# Replacements in an antibody Fv against a YlxP-like protein

Target, the YlxP-like protein of a SAR202 cluster bacterium (residues unprefixed): MNVAACVVTLHLFDTYSLKEKRSLIQSLMTQLRGRYNISLAEVESQEHLSLAVLGISCVNTGAAHAQETLDSVVRFIDSKIVGRAEVVDVQTEVLGGFNC

Starting Fv (heavy chain H:, light chain L:, each numbered sequentially): VH: EVKLHQSGAELVNPGASVKISCKAPGYFKLGQKIEWVKQRPGHGLEWIGEIKLVTEKTNYNEKFKDKATFTADTSSNTAYMQLSSLTSDDSAVYYCAKIIWIYWGQGTTVTVSS VL: DIELTQSPSSMYASLGERVTITCKASQDVGKKVNWFQQKPGKSPKTLIYHASLLMDGVPSRFSGSGSGQDYSLIISSLEFEDMGIYYCLQNYSKPRTFGGGTKLELK

The predicted pose of the binder on its target:
């Protein structure tokens, strides 16, 4: 069993309140959860208006399949946020060796 | 406010080792990393390397691979850098940073006595 | 290793003056350039990331631009608190590398 995780850092344009930020981030997270079998949350910098840091994880029997799922998630984020935000960093790790 | 807190200044003898700590609030998450940086007058800023905090996977600048060793302790949310075989060239301020270099520690001054 | 050539190495400028600091990479770095300000005895402070994106709480007089190999930090109207040393960093490839710094002093 393999766990793939990534930390995605976003810059948010034209965000002037934490309410606006949370609305954007919650909308994105809802769309991701509806499309992918993943766990996700905002994991850092919750107090910043223009910066969002998302943690995303999934499990799979193969490390390559887990990585492919996260690659698809990042591409979807990129396409969905055009004009409203920008992906500025992606850090990915695969943790394997879990026996059931 | 999220801050990185580093251990205090060190005065050490040549040939000794020193271990610098960098503590973050919260807890370490899979995929997060700490960057380590050296600053010495006349040499500017130099990247020493990085450590992924949960898996302890490292990437060292080749220049420092025989000098620095990174570890992390998830139970205390603390990253460590050990510097070995100290010489006067190792006298510097050392920083940790995270999240695309947005958060910086306050720095740790290491002075290697002659 | 990607070399960052930062210009000028030092300069004097008057209050209200437009200041431009440049950072030239030895290869294309895909806009993965950060700019830092450092005051004496303090840690670096991030002003700009991803070439042009302004950090929260940084005054709007700061801006960044560039692509490929050529990047600039611009202060549109210099303030007294802007004195210090400015560094660029490329976050495109490992090892990560910094520019040599630009010391900005009041004329």
């Amino acid at each position: 069993m393999n766990v793939a995780a990534c930390v995605v850092t976003l810059h948010l344009f034209d965000t002037y309140s934490l309410k606006e930020k949370r609305s954007l981030i919650q909308s994105l997270m809802t769309q991701l959860r509806g499309r992918y079998n993943i766990s996700l949350a905002e994991v850092e910098s919750q107090e910043h208006l223009s910066l969002a840091v998302l943690g995303i994880s999934c499990v799979n029997t193969g490390a390559a399949h887990a990585q492919e799922t996260l690659d698809s998630v990042v591409r979807f984020i990129d396409s969905k946020i055009v004009g409203r935000a920008e992906v500025v960093d992606v850090q990915t790790e695969v943790l394997g060796g879990f026996n059931c | 406010e999220v801050k990185l807190h580093q251990s205090g200044a060190e005065l050490v003898n040549p040939g000794a080792s020193v271990k610098i700590s960098c503590k973050a609030p919260g807890y370490f998450k899979l995929g997060q990393k700490i960057e380590w940086v050296k600053q010495r007058p006349g040499h500017g800023l130099e990247w020493i390397g990085e450590i992924k905090l949960v898996t302890e996977k490292t990437n060292y600048n080749e220049k420092f691979k025989d000098k620095a060793t990174f570890t992390a302790d998830t139970s205390s949310n603390t990253a460590y850098m050990q510097l070995s075989s100290l010489t006067s060239d190792d006298s510097a301020v050392y920083y940790c940073a995270k999240i695309i270099w947005i958060y910086w520690g306050q720095g740790t001054t290491v002075t290697v006595s002659s | 290793d990607i070399e960052l050539t930062q210009s000028p190495s030092s300069m004097y400028a008057s209050l209200g003056e437009r200041v431009t600091i440049t950072c030239k990479a030895s290869q294309d770095v895909g806009k993965k350039v950060n700019w830092f300000q450092q005051k004496p005895g303090k840690s670096p402070k991030t002003l700009i990331y991803h070439a042009s994106l302004l950090m929260d709480g940084v005054p709007s007089r700061f801006s960044g631009s560039g692509s490929g190999q050529d990047y600039s930090l611009i202060i549109s109207s210099l303030e007294f608190e802007d004195m210090g040393i400015y560094y660029c960093l490329q976050n495109y490839s490992k090892p990560r590398t910094f520019g040599g710094g630009t010391k900005l002093e009041l004329k």

All structures and effects described here come from modelling, not from experiments.

## H:K57W

H:K57, in CDR-H2, only grazes E93 and V94. What does tryptophan do here?

Prediction: It is expected to hurt badly. No reliable binding pose emerges, so contacts cannot explain why. The starting design remains the template, the best design so far.

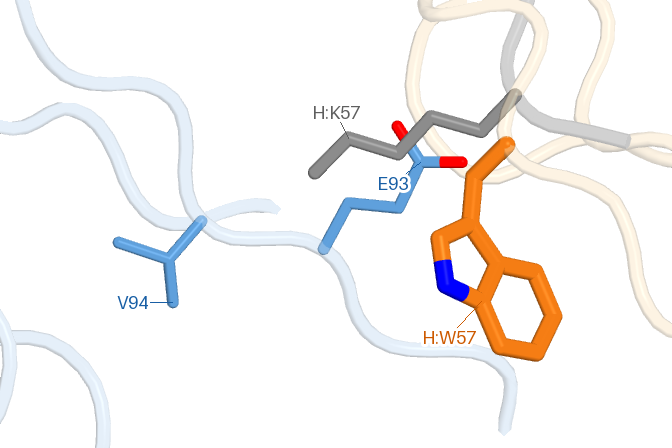
H:K57W near E93 and V94, with the old side chain gray, the new one orange and target residues blue. The close-ups each come from a single predicted structure, whose polar contacts are dashed; the text counts only contacts that most of the models share.

## L:Y49L/L:M55K

Framework residue L:Y49 hydrogen-bonds to H11 and lies against H11 and V88; L:M55, in CDR-L2, rests on H48. How do leucine and lysine compare?

Prediction: The effect is strongly negative, and the template stays. The complex cannot be modelled with confidence, and either replacement could be responsible.

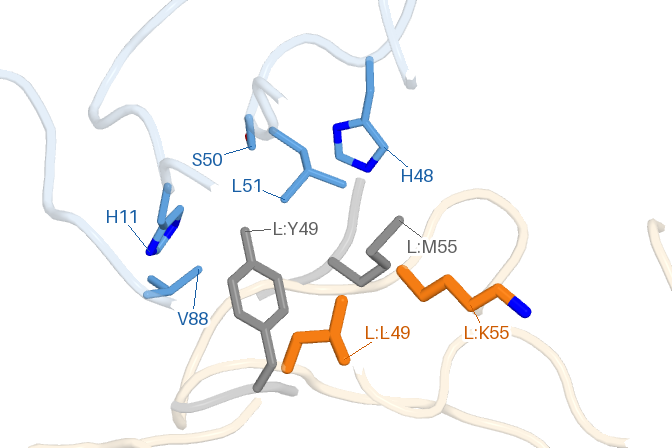
L:Y49L/L:M55K with H11, H48, S50, L51 and V88.

## H:K29Y

In CDR-H1, H:K29 leans on V43. What if it becomes tyrosine?

Prediction: Tyrosine is expected to help greatly, and this variant becomes the template. H:Y29 contacts V7, V43 and E44 and hydrogen-bonds to E44. Its ring probably covers the valines better than lysine does, while its hydroxyl suits the neighbouring acid.

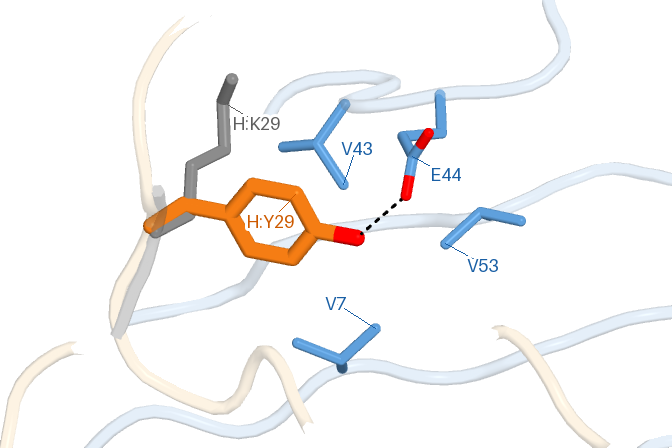
H:K29Y with V7, V43, E44 and V53.

## L:Y49L/L:L54I

L:Y49 engages H11 and V88, while L:L54 in CDR-L2 just brushes H11 and S50. What follows from leucine and isoleucine here?

Prediction: Little change is expected, so the template is kept. L:L49 retains V88 but loses H11, suggesting that the tyrosine's hydrogen bond is dispensable here. L:M55K thus looks the likelier cause of the earlier setback, although the template differed.

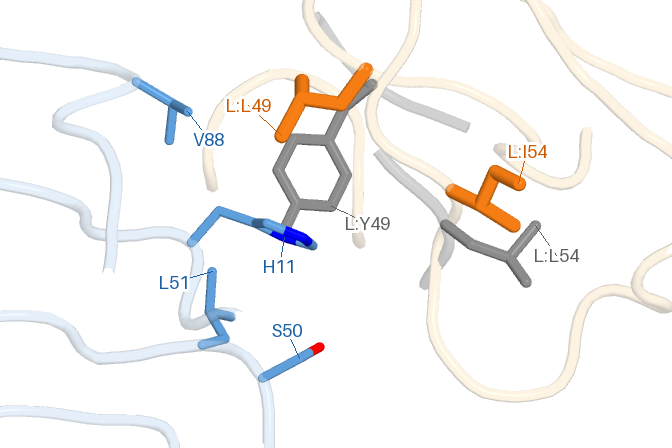
L:Y49L/L:L54I with H11, S50, L51 and V88.

## H:T55K/L:L53T

H:T55 in CDR-H2 hydrogen-bonds to E93 and touches L95; L:L53 in CDR-L2 sits against H11 and F13. How do lysine and threonine fare?

Prediction: The pair is expected to hurt severely and is dropped. H:K55 bonds to the V94 backbone but gives up the E93 bond and L95, while L:T53 loses F13. Reduced nonpolar contact at either site may contribute.

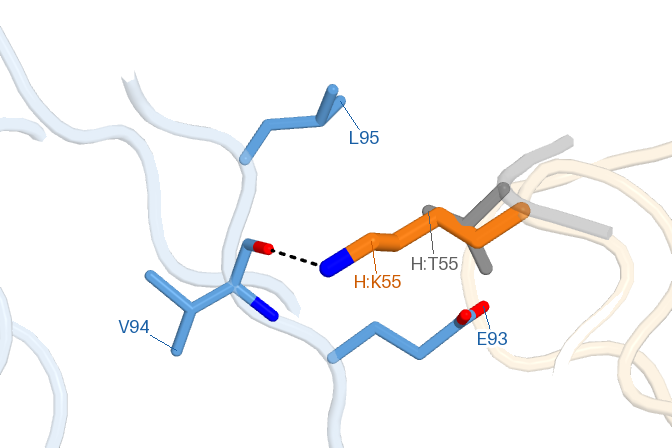
H:T55K with E93, V94 and L95.

## H:K52R/L:L53I

H:K52 in CDR-H2 lies along Q91 and E93, and L:L53 meets H11 and F13. What do two conservative replacements bring?

Prediction: Their effect is negative, leaving the template unchanged. Arginine adds hydrogen bonds to Q91 and the T92 backbone, but isoleucine loses F13. Bonds from H:Y103 and L:D56 to the target's H48–S50 loop also disappear, and these losses may outweigh the gains.

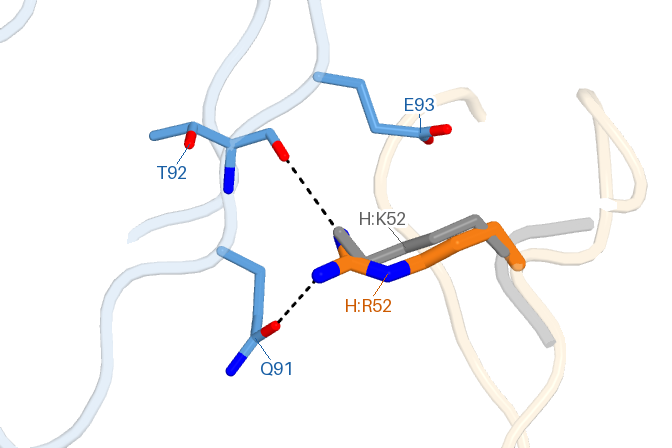
H:K52R with Q91, T92 and E93.

## H:G31A/L:M55F

H:G31 in CDR-H1 bonds to E93 through its backbone, and L:M55 now scarcely reaches H48. What happens with alanine and phenylalanine?

Prediction: The effect is positive, and both enter the template. H:A31 keeps the backbone bond and nestles against C6, V7, Q91 and T92, while L:F55 rests on H48. The added methyl may fill a small gap between target strands, though this variant alone cannot divide the credit.

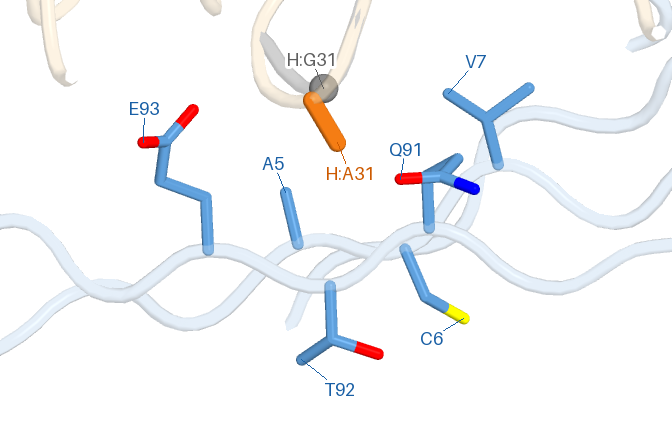
H:G31A with A5, C6, V7, Q91, T92 and E93.

## L:L53Y

L:L53 contacts H11 and F13. Does tyrosine change the picture?

Prediction: The effect is about neutral, and the template keeps leucine. Tyrosine holds both contacts, reaches V88 and hydrogen-bonds to E86, while H:I100 loses V88. The contacts do not explain why this wider reach brings no gain.

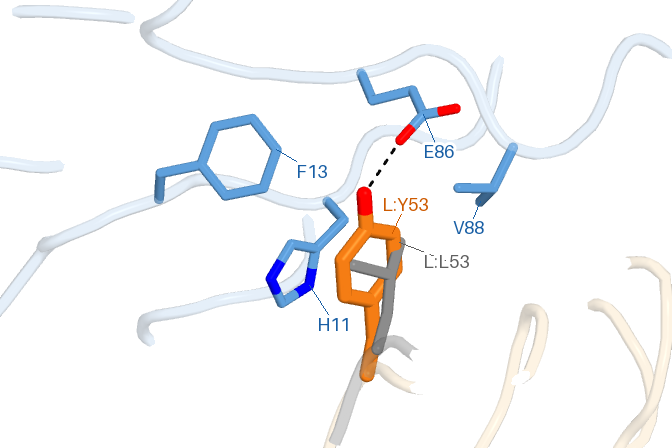
L:L53Y with H11, F13, E86 and V88.

## H:A31L

H:A31 sits among C6, V7, Q91 and T92, its backbone bonded to E93. What does leucine do in its place?

Prediction: Leucine is expected to hurt, so alanine stays. It touches more of the target, including A5, but the backbone bond is lost, as are the contacts of H:K33 and H:K52 with Q91. The site is probably too tight for it.

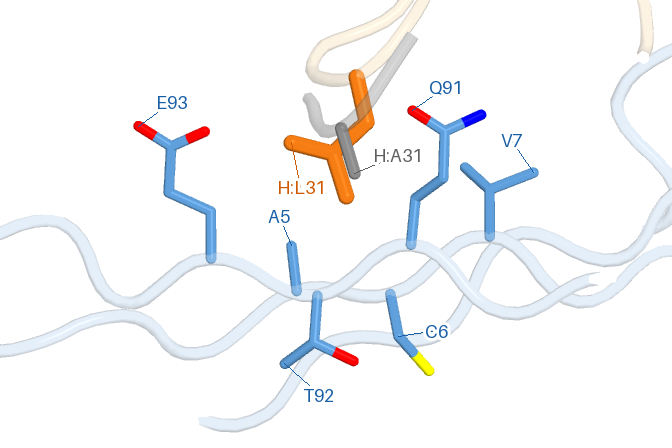
H:A31L with A5, C6, V7, Q91, T92 and E93.

## L:H50N/L:F55Q

In CDR-L2, L:H50 hydrogen-bonds to E86 and touches V88, and L:F55 covers H48. How do two amide side chains compare?

Prediction: No real difference is expected, and neither is adopted. Asparagine, also a hydrogen-bond donor, reproduces the histidine's contacts. Glutamine hardly meets H48, hinting that this contact matters little.

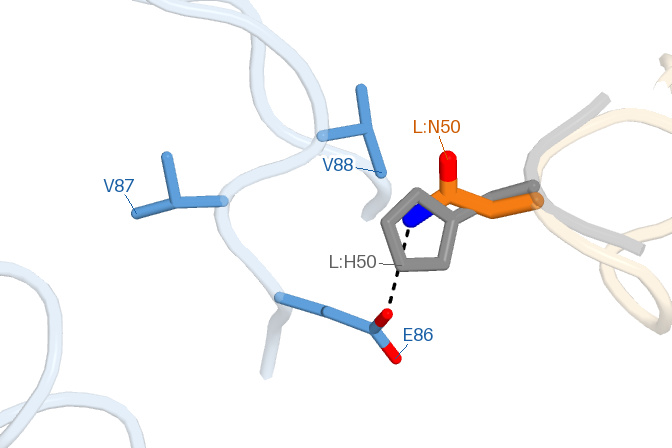
L:H50N with E86, V87 and V88.

## L:F55S

The ring of L:F55 lies on H48. What if a small serine takes over?

Prediction: The effect is roughly neutral; the template retains phenylalanine. Serine makes no lasting target contact, so the earlier gain from H:G31A/L:M55F probably comes mainly from the alanine.

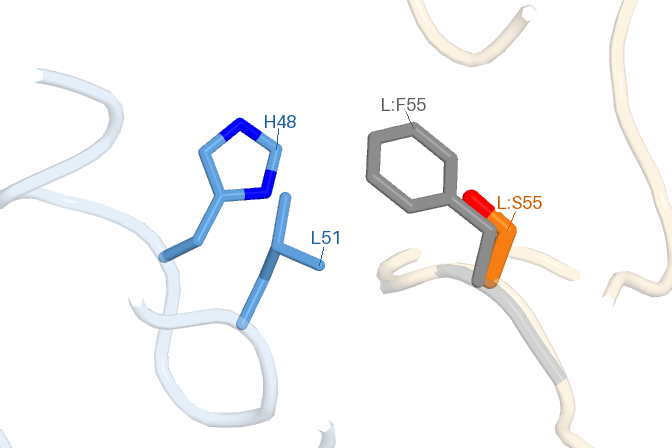
L:F55S with H48 and L51.

## L:Y49L/L:L54P

L:Y49 bonds to H11 and touches V88, while L:L54 skims H11 and S50. What results from leucine and proline?

Prediction: This variant is expected to hurt and is set aside. L:P54 gains a backbone bond to H11, but L:L49 loses V88 and only grazes H11, and L:L53 leaves F13. Since L:Y49L is tolerated alongside isoleucine, the rigid proline may be distorting CDR-L2.

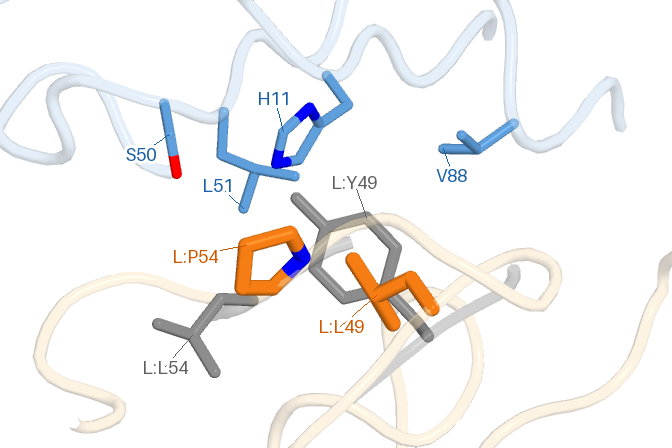
L:Y49L/L:L54P with H11, S50, L51 and V88.

## H:K33H

H:K33 in CDR-H1 rests against Q91. How does histidine fare?

Prediction: It is expected to make little difference, and lysine stays. Histidine also contacts Q91, so a full positive charge seems unnecessary here.

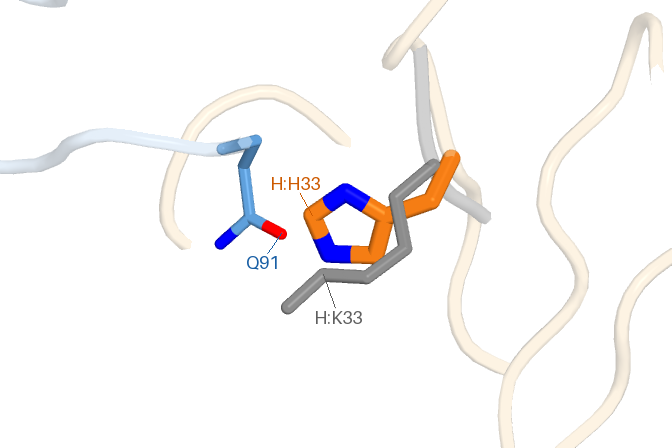
H:K33H with Q91.

## H:K98G/L:N91D

H:K98 in CDR-H3 forms a salt bridge with E44, and L:N91 in CDR-L3 lightly touches D89. What do glycine and aspartate do?

Prediction: The effect is negative, so the template stands. Glycine removes the salt bridge, and aspartate puts a negative charge beside D89. Both plausibly suit this acidic surface poorly, but their shares cannot be separated.

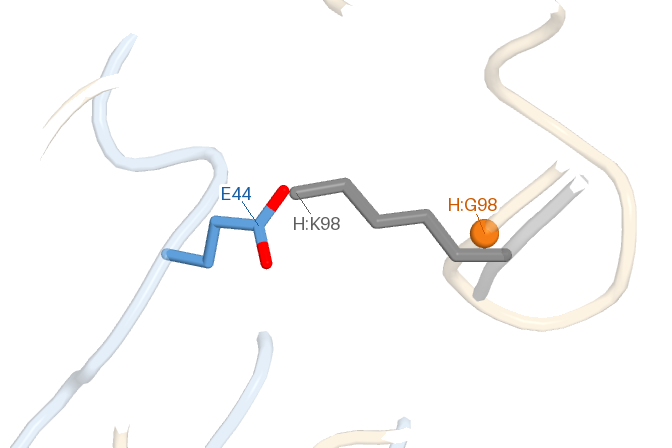
H:K98G with E44.

## H:L30R/H:I100T

H:L30 in CDR-H1 contacts A5 and L95; H:I100 in CDR-H3 contacts V88 and D89. What happens with arginine and threonine?

Prediction: Together they are expected to hurt greatly, and neither is kept. There is no dependable pose to inspect, though polar groups may be costly against these largely nonpolar partners.

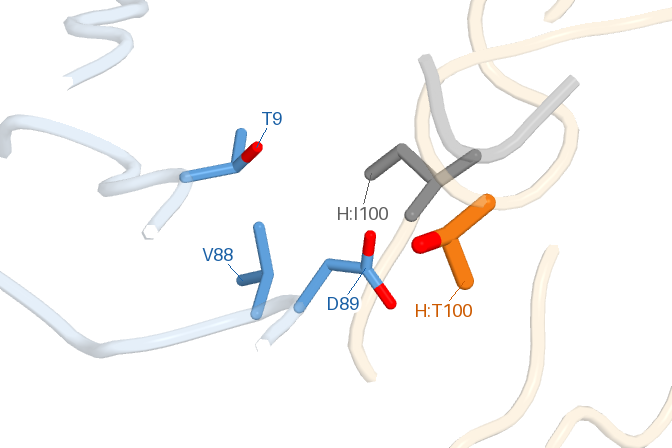
H:I100T with T9, V88 and D89.

## H:K52M/L:L53Y

H:K52 lies along Q91 and E93 and bonds to the T92 backbone; L:L53 touches H11 and F13. How do methionine and tyrosine fare together?

Prediction: The pair is expected to help and joins the template. H:M52 keeps Q91 and E93 without the backbone bond, and L:Y53 again adds V88 and a bond to E86. Tyrosine alone is neutral, so methionine appears to matter, by itself or in combination. Perhaps it covers the strand without the cost of burying a charge.

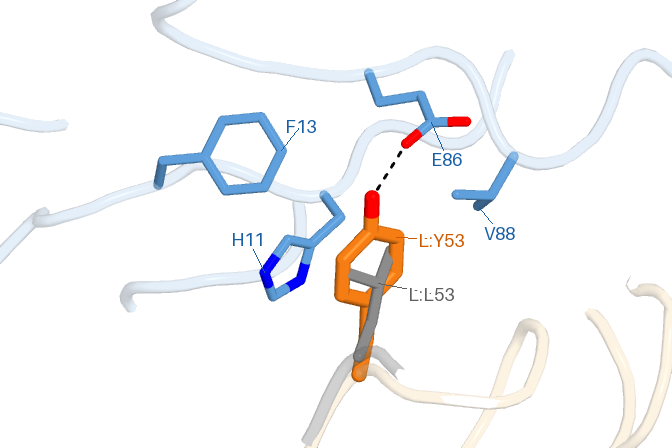
L:L53Y with H11, F13, E86 and V88.

## H:K29Y/H:G31A/H:K52M/L:L53Y/L:M55F

The best design overall carries these five replacements, and their predicted effect relative to the start is strongly positive.

Final Fv: VH: EVKLHQSGAELVNPGASVKISCKAPGYFYLAQKIEWVKQRPGHGLEWIGEIMLVTEKTNYNEKFKDKATFTADTSSNTAYMQLSSLTSDDSAVYYCAKIIWIYWGQGTTVTVSS VL: DIELTQSPSSMYASLGERVTITCKASQDVGKKVNWFQQKPGKSPKTLIYHASYLFDGVPSRFSGSGSGQDYSLIISSLEFEDMGIYYCLQNYSKPRTFGGGTKLELK

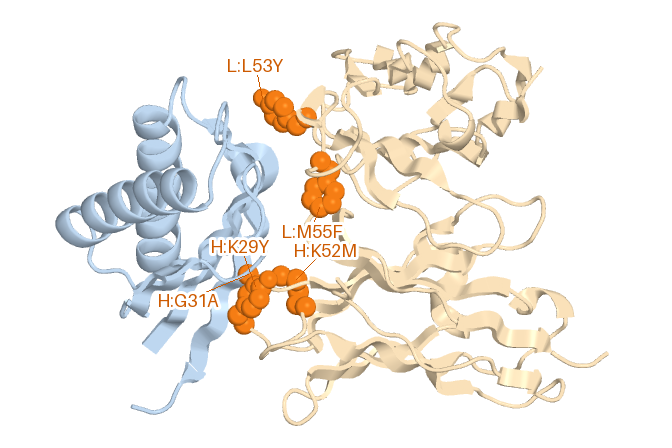
The final complex, with the target pale blue, the binder pale orange and side chains that differ from the start as orange spheres.

## What this target wants from a binder

On the heavy chain, the predictions favor tyrosine at H:29 over V7, V43 and E44, and alanine at H:31, small enough to preserve the backbone bond to E93. They also favor methionine at H:52 when paired with tyrosine at L:53, which spans H11, F13, E86 and V88.

Nonpolar H:L30 and H:I100, hydrogen-bonding H:T55 and the H:K98 salt bridge look worth keeping, although the evidence comes only from paired replacements. H:33 and L:50 accept other polar side chains, and L:55 tolerates several uncharged ones.

The predictions disfavor leucine at H:31 and tryptophan at H:57. Less certainly, they argue against proline at L:54, lysine at L:55, an acid facing D89, and side chains at L:53 that lose F13.